# Fitting a nanobody to a DUF551 domain

The surface this nanobody covers combines a helix face, short stretches of strand and loops rich in charged residues. It belongs to a DUF551 domain-containing protein from the Patescibacteria group.

Target sequence: MIVPKINDWVAYRDRSDGPGKVVAVDKKKEMFTADFLTEPDYENPSVGSPERSGWLSFSEIEYIISEPKKIAELEKEYSNST

Starting nanobody: EVQLVESGGGLVQAGGSLRLSCAASGFTSSGSKMTWYRQAPGKEREWVAAIIAGVFERYADSVKGRFTISRDNSKNTVYLQMNSLKPEDTAVYYCNVGIRVEKGVFEHYWGQGTQVTVSS

The predicted pose of the binder on its target:
């Protein structure tokens, strides 16, 4: 089972819209929250920030993005979105 | 002016391979989301694969393990490598780019499409 850390970038099974940057972890409940790089909802176009999730299970994490160059590009996109 | 030109479609036998290209011009954002869709006759357009920030790839379940999306940042081109093709993959394939034009505002652009036909 993959256990995320705060600031990890995770690929999550049900989120086809982008990876999530982990913002909180509850190891006892095996759950986390993350900010997902998503396109804004067309019904709410003024929202350009990453989308903060509710609590998500560790069991649906596909993988943690570990390549430094990929992380750097994701951090750049995250900074531009906030 | 943003332009997307798909190429690489054609006729191929089941089990074969094709490589589609989507050449993009008229924008300079490296953070764009580029997506492949497909549409078979009489069916709704279906999401196939996406690449986000040039580095994060996602696939529809129906194509996982067979298709690979990639981006060549030096050419501003996205590729879709399609292996182990099935007759069910027959469709017009479209690329789409979402470009951030202002804070919280995205514009989407579509290519003309490229036909892929897989014979049994």
């Amino acid at each position: 089972m993959i256990v995320p850390k705060i600031n990890d970038w995770v690929a999550y099974r049900d989120r086809s819209d982008g990876p999530g940057k982990v913002v909180a972890v509850d190891k006892k409940k095996e759950m986390f929250t993350a900010d997902f790089l998503t396109e804004p909802d067309y019904e709410n176009p003024s929202v350009g920030s990453p989308e903060r999730s509710g609590w998500l299970s560790f069991s649906e994490i596909e993988y943690i993005i570990s390549e430094p160059k990929k992380i750097a590009e994701l951090e750049k996109e995250y900074s531009n979105s906030t | 002016e943003v332009q997307l030109v798909e190429s690489g479609g054609g006729l191929v036998q089941a089990g074969g391979s094709l490589r589609l290209s989507c050449a993009a011009s008229g924008f300079t954002s490296s953070g764009s989301k580029m997506t492949w869709y497909r549409q078979a006759p009489g069916k709704e357009r279906e999401w196939v694969a996406a690449i986000i920030a040039g580095v994060f790839e996602r696939y529809a379940d129906s194509v996982k393990g067979r298709f690979t999306i990639s981006r060549d940042n030096s050419k501003n081109t996205v590729y879709l490598q399609m292996n182990s093709l099935k007759p069910e993959d027959t469709a017009v394939y479209y690329c789409n780019v979402g470009i951030r034009v202002e804070k919280g505002v995205f514009e989407h652009y579509w290519g003309q499409g490229t036909q892929v036909t897989v014979s049994s």

Every structure and binding outcome here is computed; nothing was measured. Numbering runs sequentially along each chain, without an antibody scheme. Each trial makes substitutions in the best nanobody so far, called the parent.

## Trial 1

Val55 in CDR2 rests against the target's helical Lys70, Glu73 and Leu74, while Lys103 in CDR3 has no steady partner. Do Val55→Trp and Lys103→Gly make the predicted binding less effective?

No, more effective, and this variant becomes the parent. Trp55 lies against the target's Ile65, Lys70 and Leu74, Gly103 grazes its Val47, and binder Asp61 gains a salt bridge to target Arg13. The broad indole plausibly covers the hydrophobic patch better, though neither substitution is tested alone.

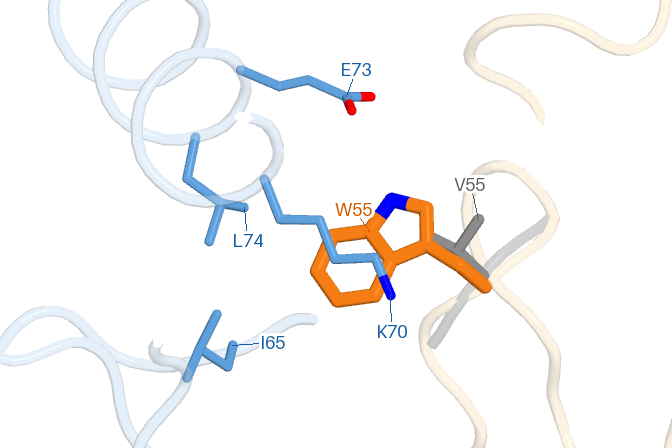
Val55→Trp, with the old side chain (gray) overlaid on the new (orange) beside target Ile65, Lys70, Glu73 and Leu74 (blue). In every panel, a dashed line is a polar contact in that particular model; a bond that most other predictions lack is treated as absent in the text.

## Trial 2

Arg58 in CDR2 hydrogen-bonds to the target's backbone at Tyr12 and Arg15, leans on Arg15 and Ser16, and forms a salt bridge with Glu62. Can Arg58→Tyr out-bind the parent in the model?

No, it falls far short, with no reliable placement. A rigid ring probably cannot reproduce arginine's flexible reach to the backbone.

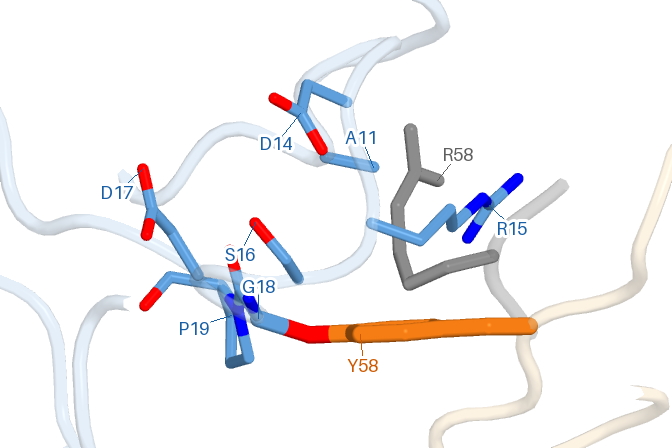
Arg58→Tyr near target Asp14, Arg15 and Ser16.

## Trial 3

Gly104 in CDR3 shares a backbone hydrogen bond with target Gly48. If I introduce Gly104→Tyr together with Arg58→Tyr, giving up arginine's polar contacts, does predicted binding go down?

Yes, steeply, and the binding position is uncertain. Tyr58 alone does similar damage, so this says little about Tyr104.

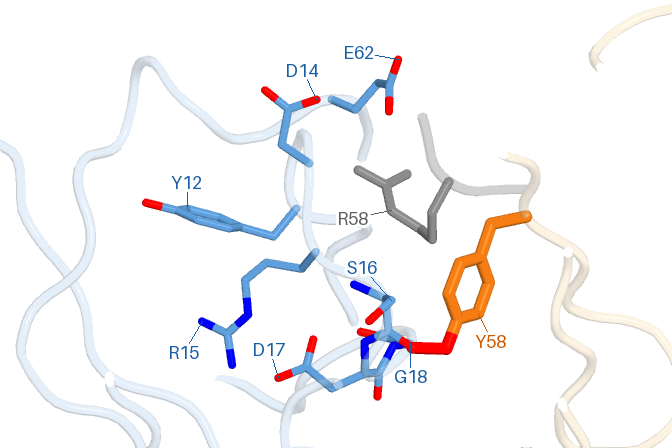
Arg58→Tyr near target Tyr12, Arg15 and Glu62.

## Trial 4

Arg58→Asn and Gly104→Trp replace the same two residues, both bonded to the target's backbone. True or false: predicted binding changes very little.

False; it deteriorates. Asn58 keeps the backbone bonds but loses the packing and salt bridge. Trp104 spreads over the target's Leu37, Thr38, Gly48 to Pro50 and Ser81, while binder Lys64 sits near the like-charged target Arg13. The added contact brings no net benefit, and the cause remains unclear.

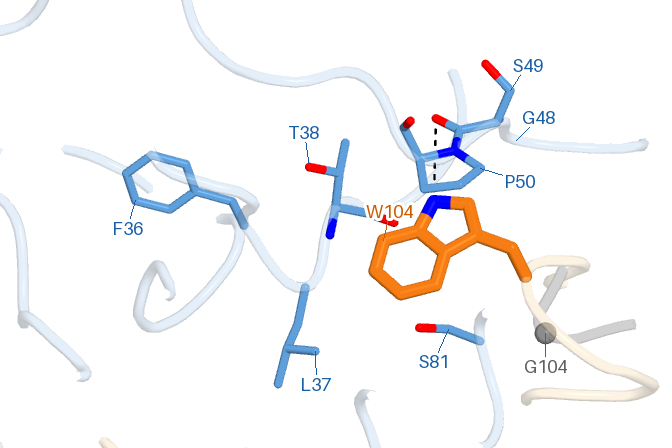
Gly104→Trp, old binder overlaid on the new pose, near target Leu37, Thr38, Ser49 and Pro50.

## Trial 5

In CDR2, Ala50 just brushes target Ser16, and Ala53 target Glu73. Is the target predicted to be bound less tightly after Ala50→Val and Ala53→Val?

Yes, less tightly. Val50 presses on Ser16, but Val53 only skims the target's Leu37, Glu73 and Glu77. The nanobody shifts, and its Lys33 loses a bond to Ser16's backbone. Branching close to the main chain may fit poorly at either position.

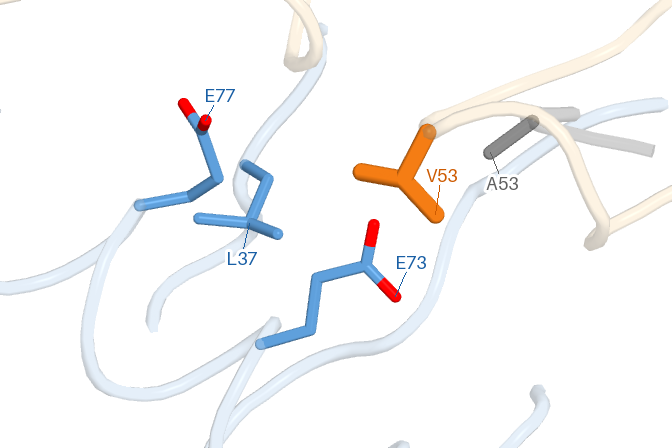
Ala53→Val near target Leu37, Glu73 and Glu77.

## Trial 6

Arg58→Leu replaces the side chain linking the target's Tyr12, Arg15 and Glu62. Does it render the nanobody less effective in the prediction?

Yes, less effective, and no dependable pose emerges. Leucine's side chain cannot donate hydrogen bonds, which this stretch of backbone seems to need.

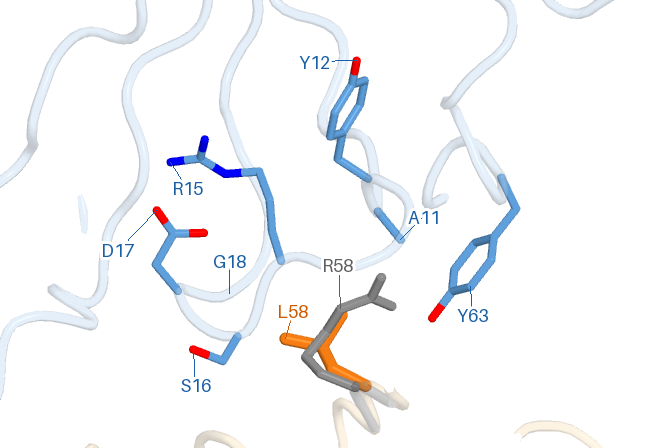
Arg58→Leu near target Tyr12, Arg15 and Ser16.

## Trial 7

Gly103 only grazes target Val47, whereas Arg58 grips the target's loop at Arg15. Can a variant with Arg58→Tyr and Gly103→Asp beat the parent's predicted binding?

No, it falls well short and cannot be placed with confidence. Tyr58 could account for the loss, leaving aspartate's own effect unknown.

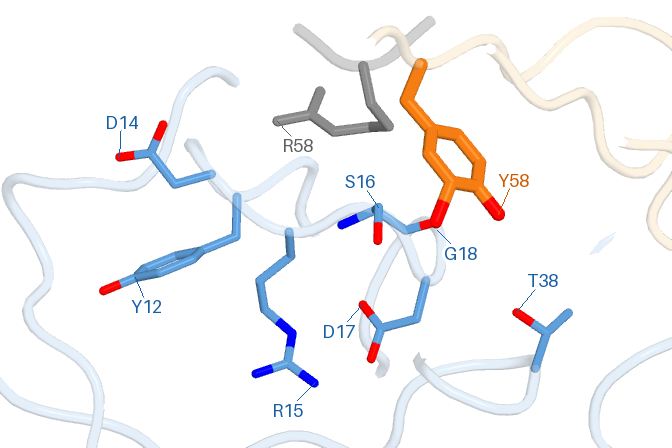
Arg58→Tyr near target Arg15, Ser16 and Asp17.

## Trial 8

Trp55 covers the target's Ile65, Lys70 and Leu74, and Gly103 lies near its Val47. If I introduce Trp55→Val and Gly103→Arg, does modelled binding go down?

Yes, it drops, and the pose is unreliable. This nearly recreates the starting nanobody, with a small residue at 55 and a positive one at 103, so it likely surrenders the first trial's gain.

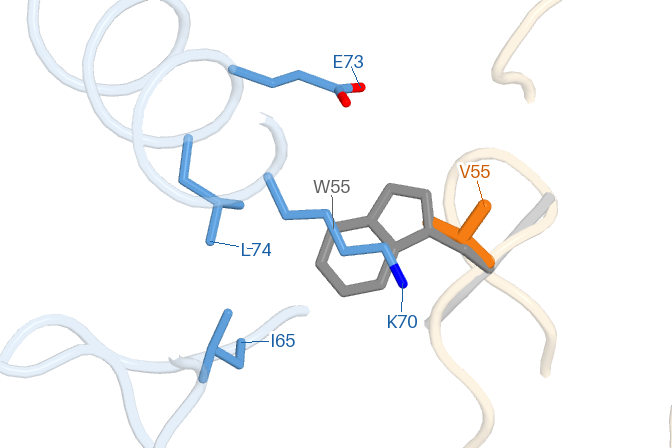
Trp55→Val, overlaid on the parent's pose, near target Ile65, Lys70 and Leu74.

## Trial 9

Trp55→Val removes the indole from the helix patch, while Phe106→Tyr adds a hydroxyl to a CDR3 ring resting on target Glu39. True or false: predicted binding barely changes.

False; it worsens, without a trustworthy pose. Gly103 stays this time, hinting that Trp55 matters, although Tyr106 may share the blame.

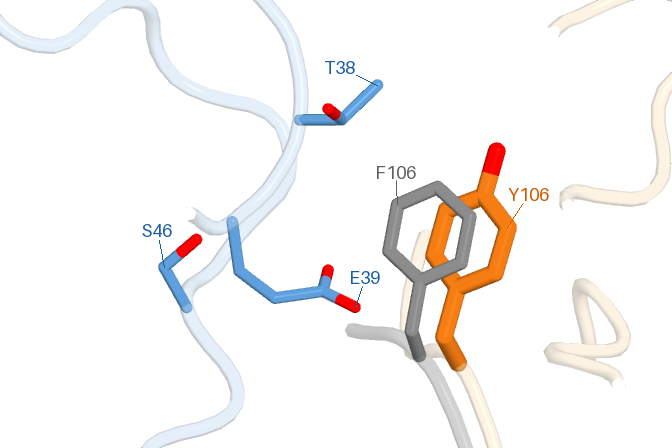
Phe106→Tyr, overlaid on the parent's pose, near target Thr38, Glu39 and Ser46.

## Trial 10

Ala53 scarcely reaches Glu73 on the target's helix. Is the target expected to be bound less tightly after Ala53→Leu?

No, far more tightly, and this becomes the parent. Leu53 lies against target Glu73 and Glu77. Binder Lys33 gains hydrogen bonds to target Ser16 and Thr38, although Arg58 and Gly104 each give up a backbone bond. Leucine branches farther out than valine, probably letting it reach the glutamates' nonpolar stems.

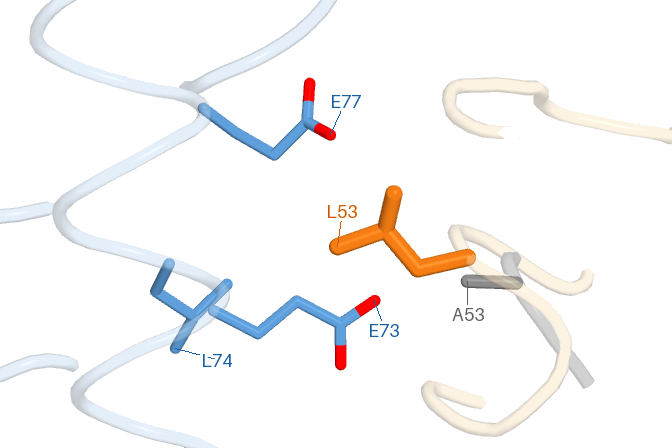
Ala53→Leu beside target Glu73, Leu74 and Glu77.

## Trial 11

Gly31 in CDR1 is in faint contact with target Glu77. Arg58 still bonds to the target's Tyr12 backbone, touches Arg15 and Ser16, and pairs with Glu62. Do Gly31→Ser and Arg58→Gln make predicted binding less effective?

No, more effective, and both are carried forward. Ser31 hydrogen-bonds to Glu77, and Gln58 bonds to the backbone of Tyr12 and Arg15 while resting on Arg15. Either could drive the gain, but the salt bridge from position 58 appears dispensable here. Glutamine may preserve packing that the shorter asparagine misses.

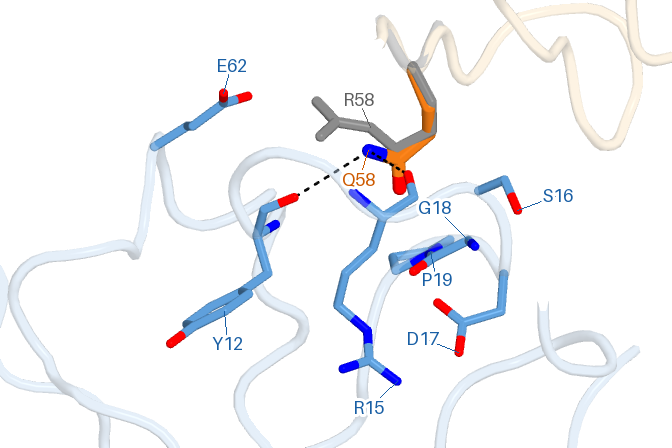
Arg58→Gln near target Tyr12, Arg15 and Glu62.

## Trial 12

Trp55 now also hydrogen-bonds to target Glu73, and Gly104 pairs backbone to backbone with target Ser81. Can the variant with Trp55→Val and Gly104→Tyr out-bind the parent in the model?

No, it falls far behind, with no settled placement. Losing the indole's contacts or constraining the flexible glycine could each be responsible.

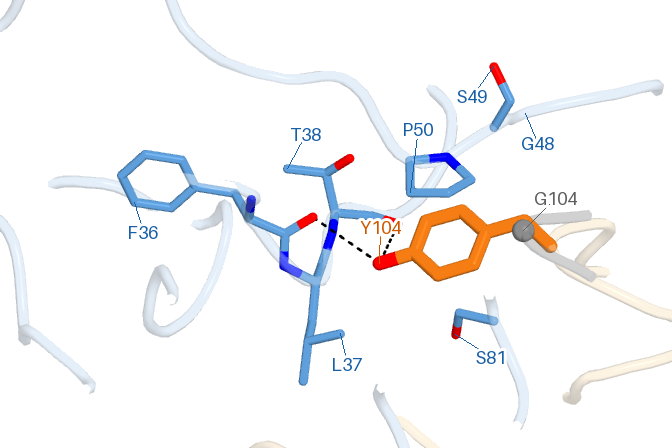
Gly104→Tyr near target Leu37, Pro50 and Ser81.

## Trial 13

Leu53 sits on target Glu73 and Glu77. His108 in CDR3 hydrogen-bonds to target Glu39 and nestles against it and Tyr42. If I introduce Leu53→Lys and His108→Leu, does predicted binding go down?

Yes, sharply. Lys53 forms a salt bridge with Glu77, but Leu108 moves to target Asp41 and Pro45. The pose shifts, and the binder's Ser31 and Lys33 lose their bonds to target Glu77 and Thr38. The new charge pair apparently cannot offset these losses.

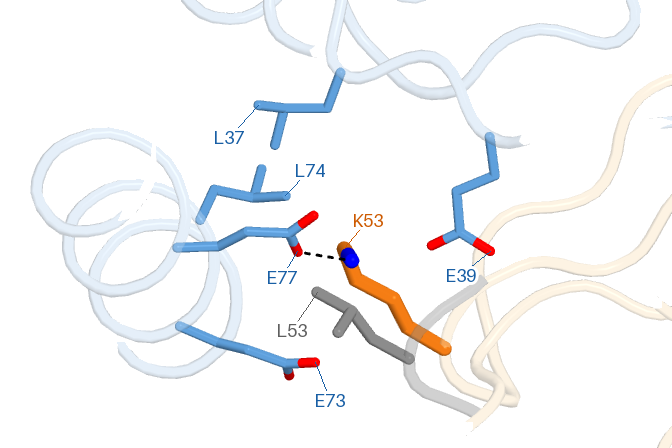
Leu53→Lys near target Glu73, Leu74 and Glu77.

## Trial 14

His108→Phe exchanges the ring touching target Glu39 and Tyr42 for a nonpolar one. True or false: predicted binding changes very little.

False; it deteriorates greatly. Phe108 settles on the target's Pro40, Asp41 and Pro45, and binder Lys33 loses its hold on Thr38 and the Glu39 backbone. Histidine's hydrogen bond probably keeps this region aligned, something neither phenylalanine nor leucine can do.

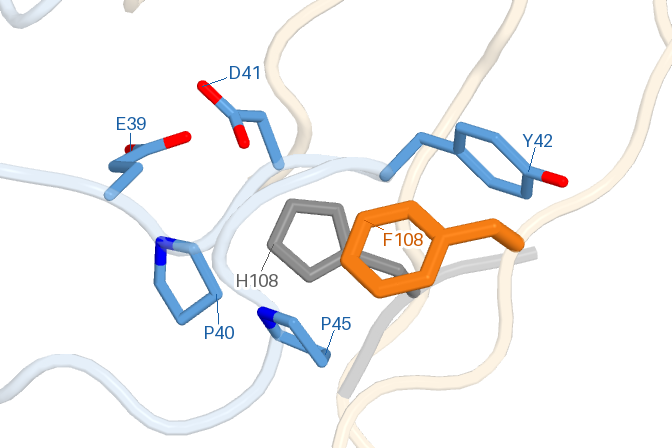
His108→Phe beside target Glu39, Pro40, Asp41, Tyr42 and Pro45.

## Trial 15

Ile52 in CDR2 rests on target Thr38, and Leu53 on target Glu73 and Glu77. Is the target predicted to be bound less tightly after Ile52→Gln and Leu53→Gly?

Yes, less tightly. Gln52 merely brushes Thr38 and nearby residues, and Gly53 hardly reaches Glu73. The binder also loses hydrogen bonds from Ser31 and Tyr37. Removing both hydrophobic side chains likely loosens the fit.

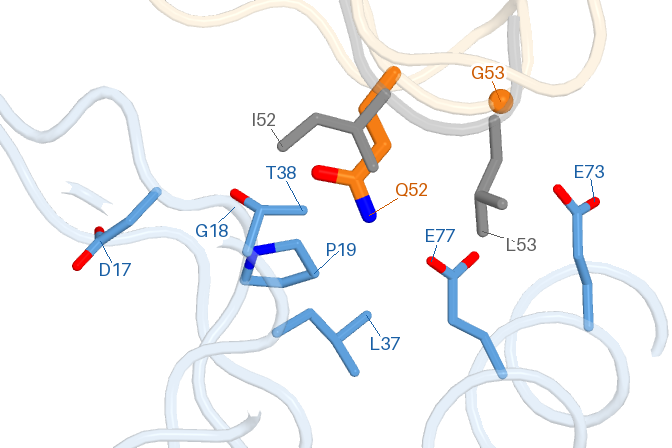
Ile52→Gln and Leu53→Gly near target Thr38, Glu73 and Glu77.

## Trial 16

Trp55→Val removes the ring against the target's helix, and His108→Gly removes the side chain bonded to its Glu39. Do they render modelled binding less effective?

Yes, much less effective, and no convincing pose is found. Two separate anchors presumably go at once, so their shares cannot be distinguished.

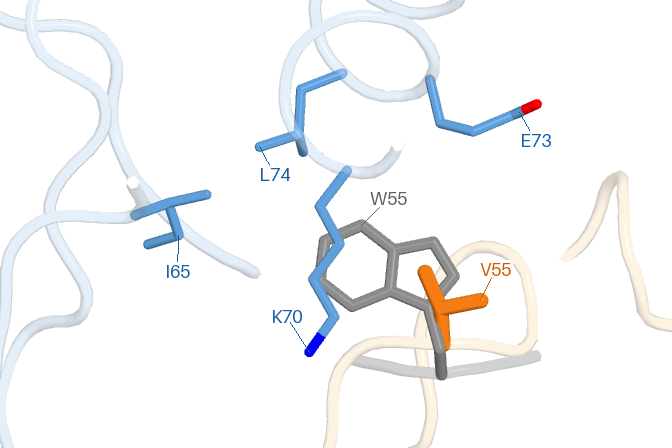
Trp55→Val near target Ile65, Lys70, Glu73 and Leu74.

## What the predictions favor

The best design comes from trial 11 and carries Gly31→Ser, Ala53→Leu, Val55→Trp, Arg58→Gln and Lys103→Gly. Its interface is modelled with confidence, and it is predicted to bind far better than the start.

Final nanobody: EVQLVESGGGLVQAGGSLRLSCAASGFTSSSSKMTWYRQAPGKEREWVAAIILGWFEQYADSVKGRFTISRDNSKNTVYLQMNSLKPEDTAVYYCNVGIRVEGGVFEHYWGQGTQVTVSS

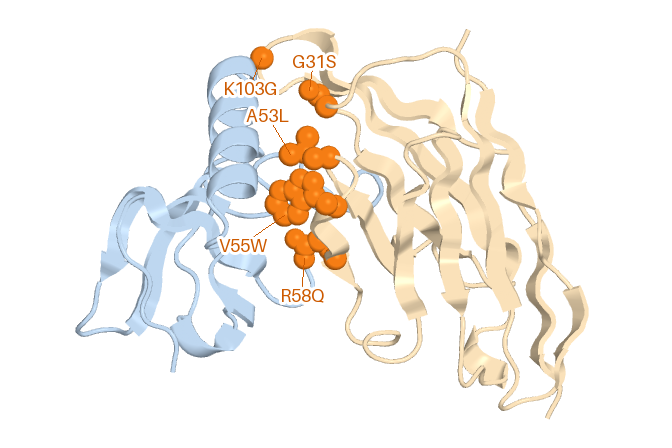
The final complex, with the target pale blue, the binder pale orange and the changed side chains as orange spheres.

Along the target's helix, the predictions favor hydrophobic bulk: leucine at binder position 53 against Glu73 and Glu77, and tryptophan at 55 against Ile65, Lys70 and Leu74. Serine at 31 adds a hydrogen bond to Glu77, though its separate value is untested.

Elsewhere they favor well-placed polar groups: a long, flexible donor such as glutamine or arginine at 58 for the target's Tyr12 and Arg15 backbone, and histidine at 108 for its Glu39. The binder's Lys33, Ile52 and Phe106 support the target's Thr38 region, while Phe56 covers its Ala11, Pro19 and Ile65.

The predictions argue most clearly against tyrosine or leucine at 58 and phenylalanine at 108. Valine at 55 and aromatic rings at 104 also fare poorly, though always alongside other substitutions.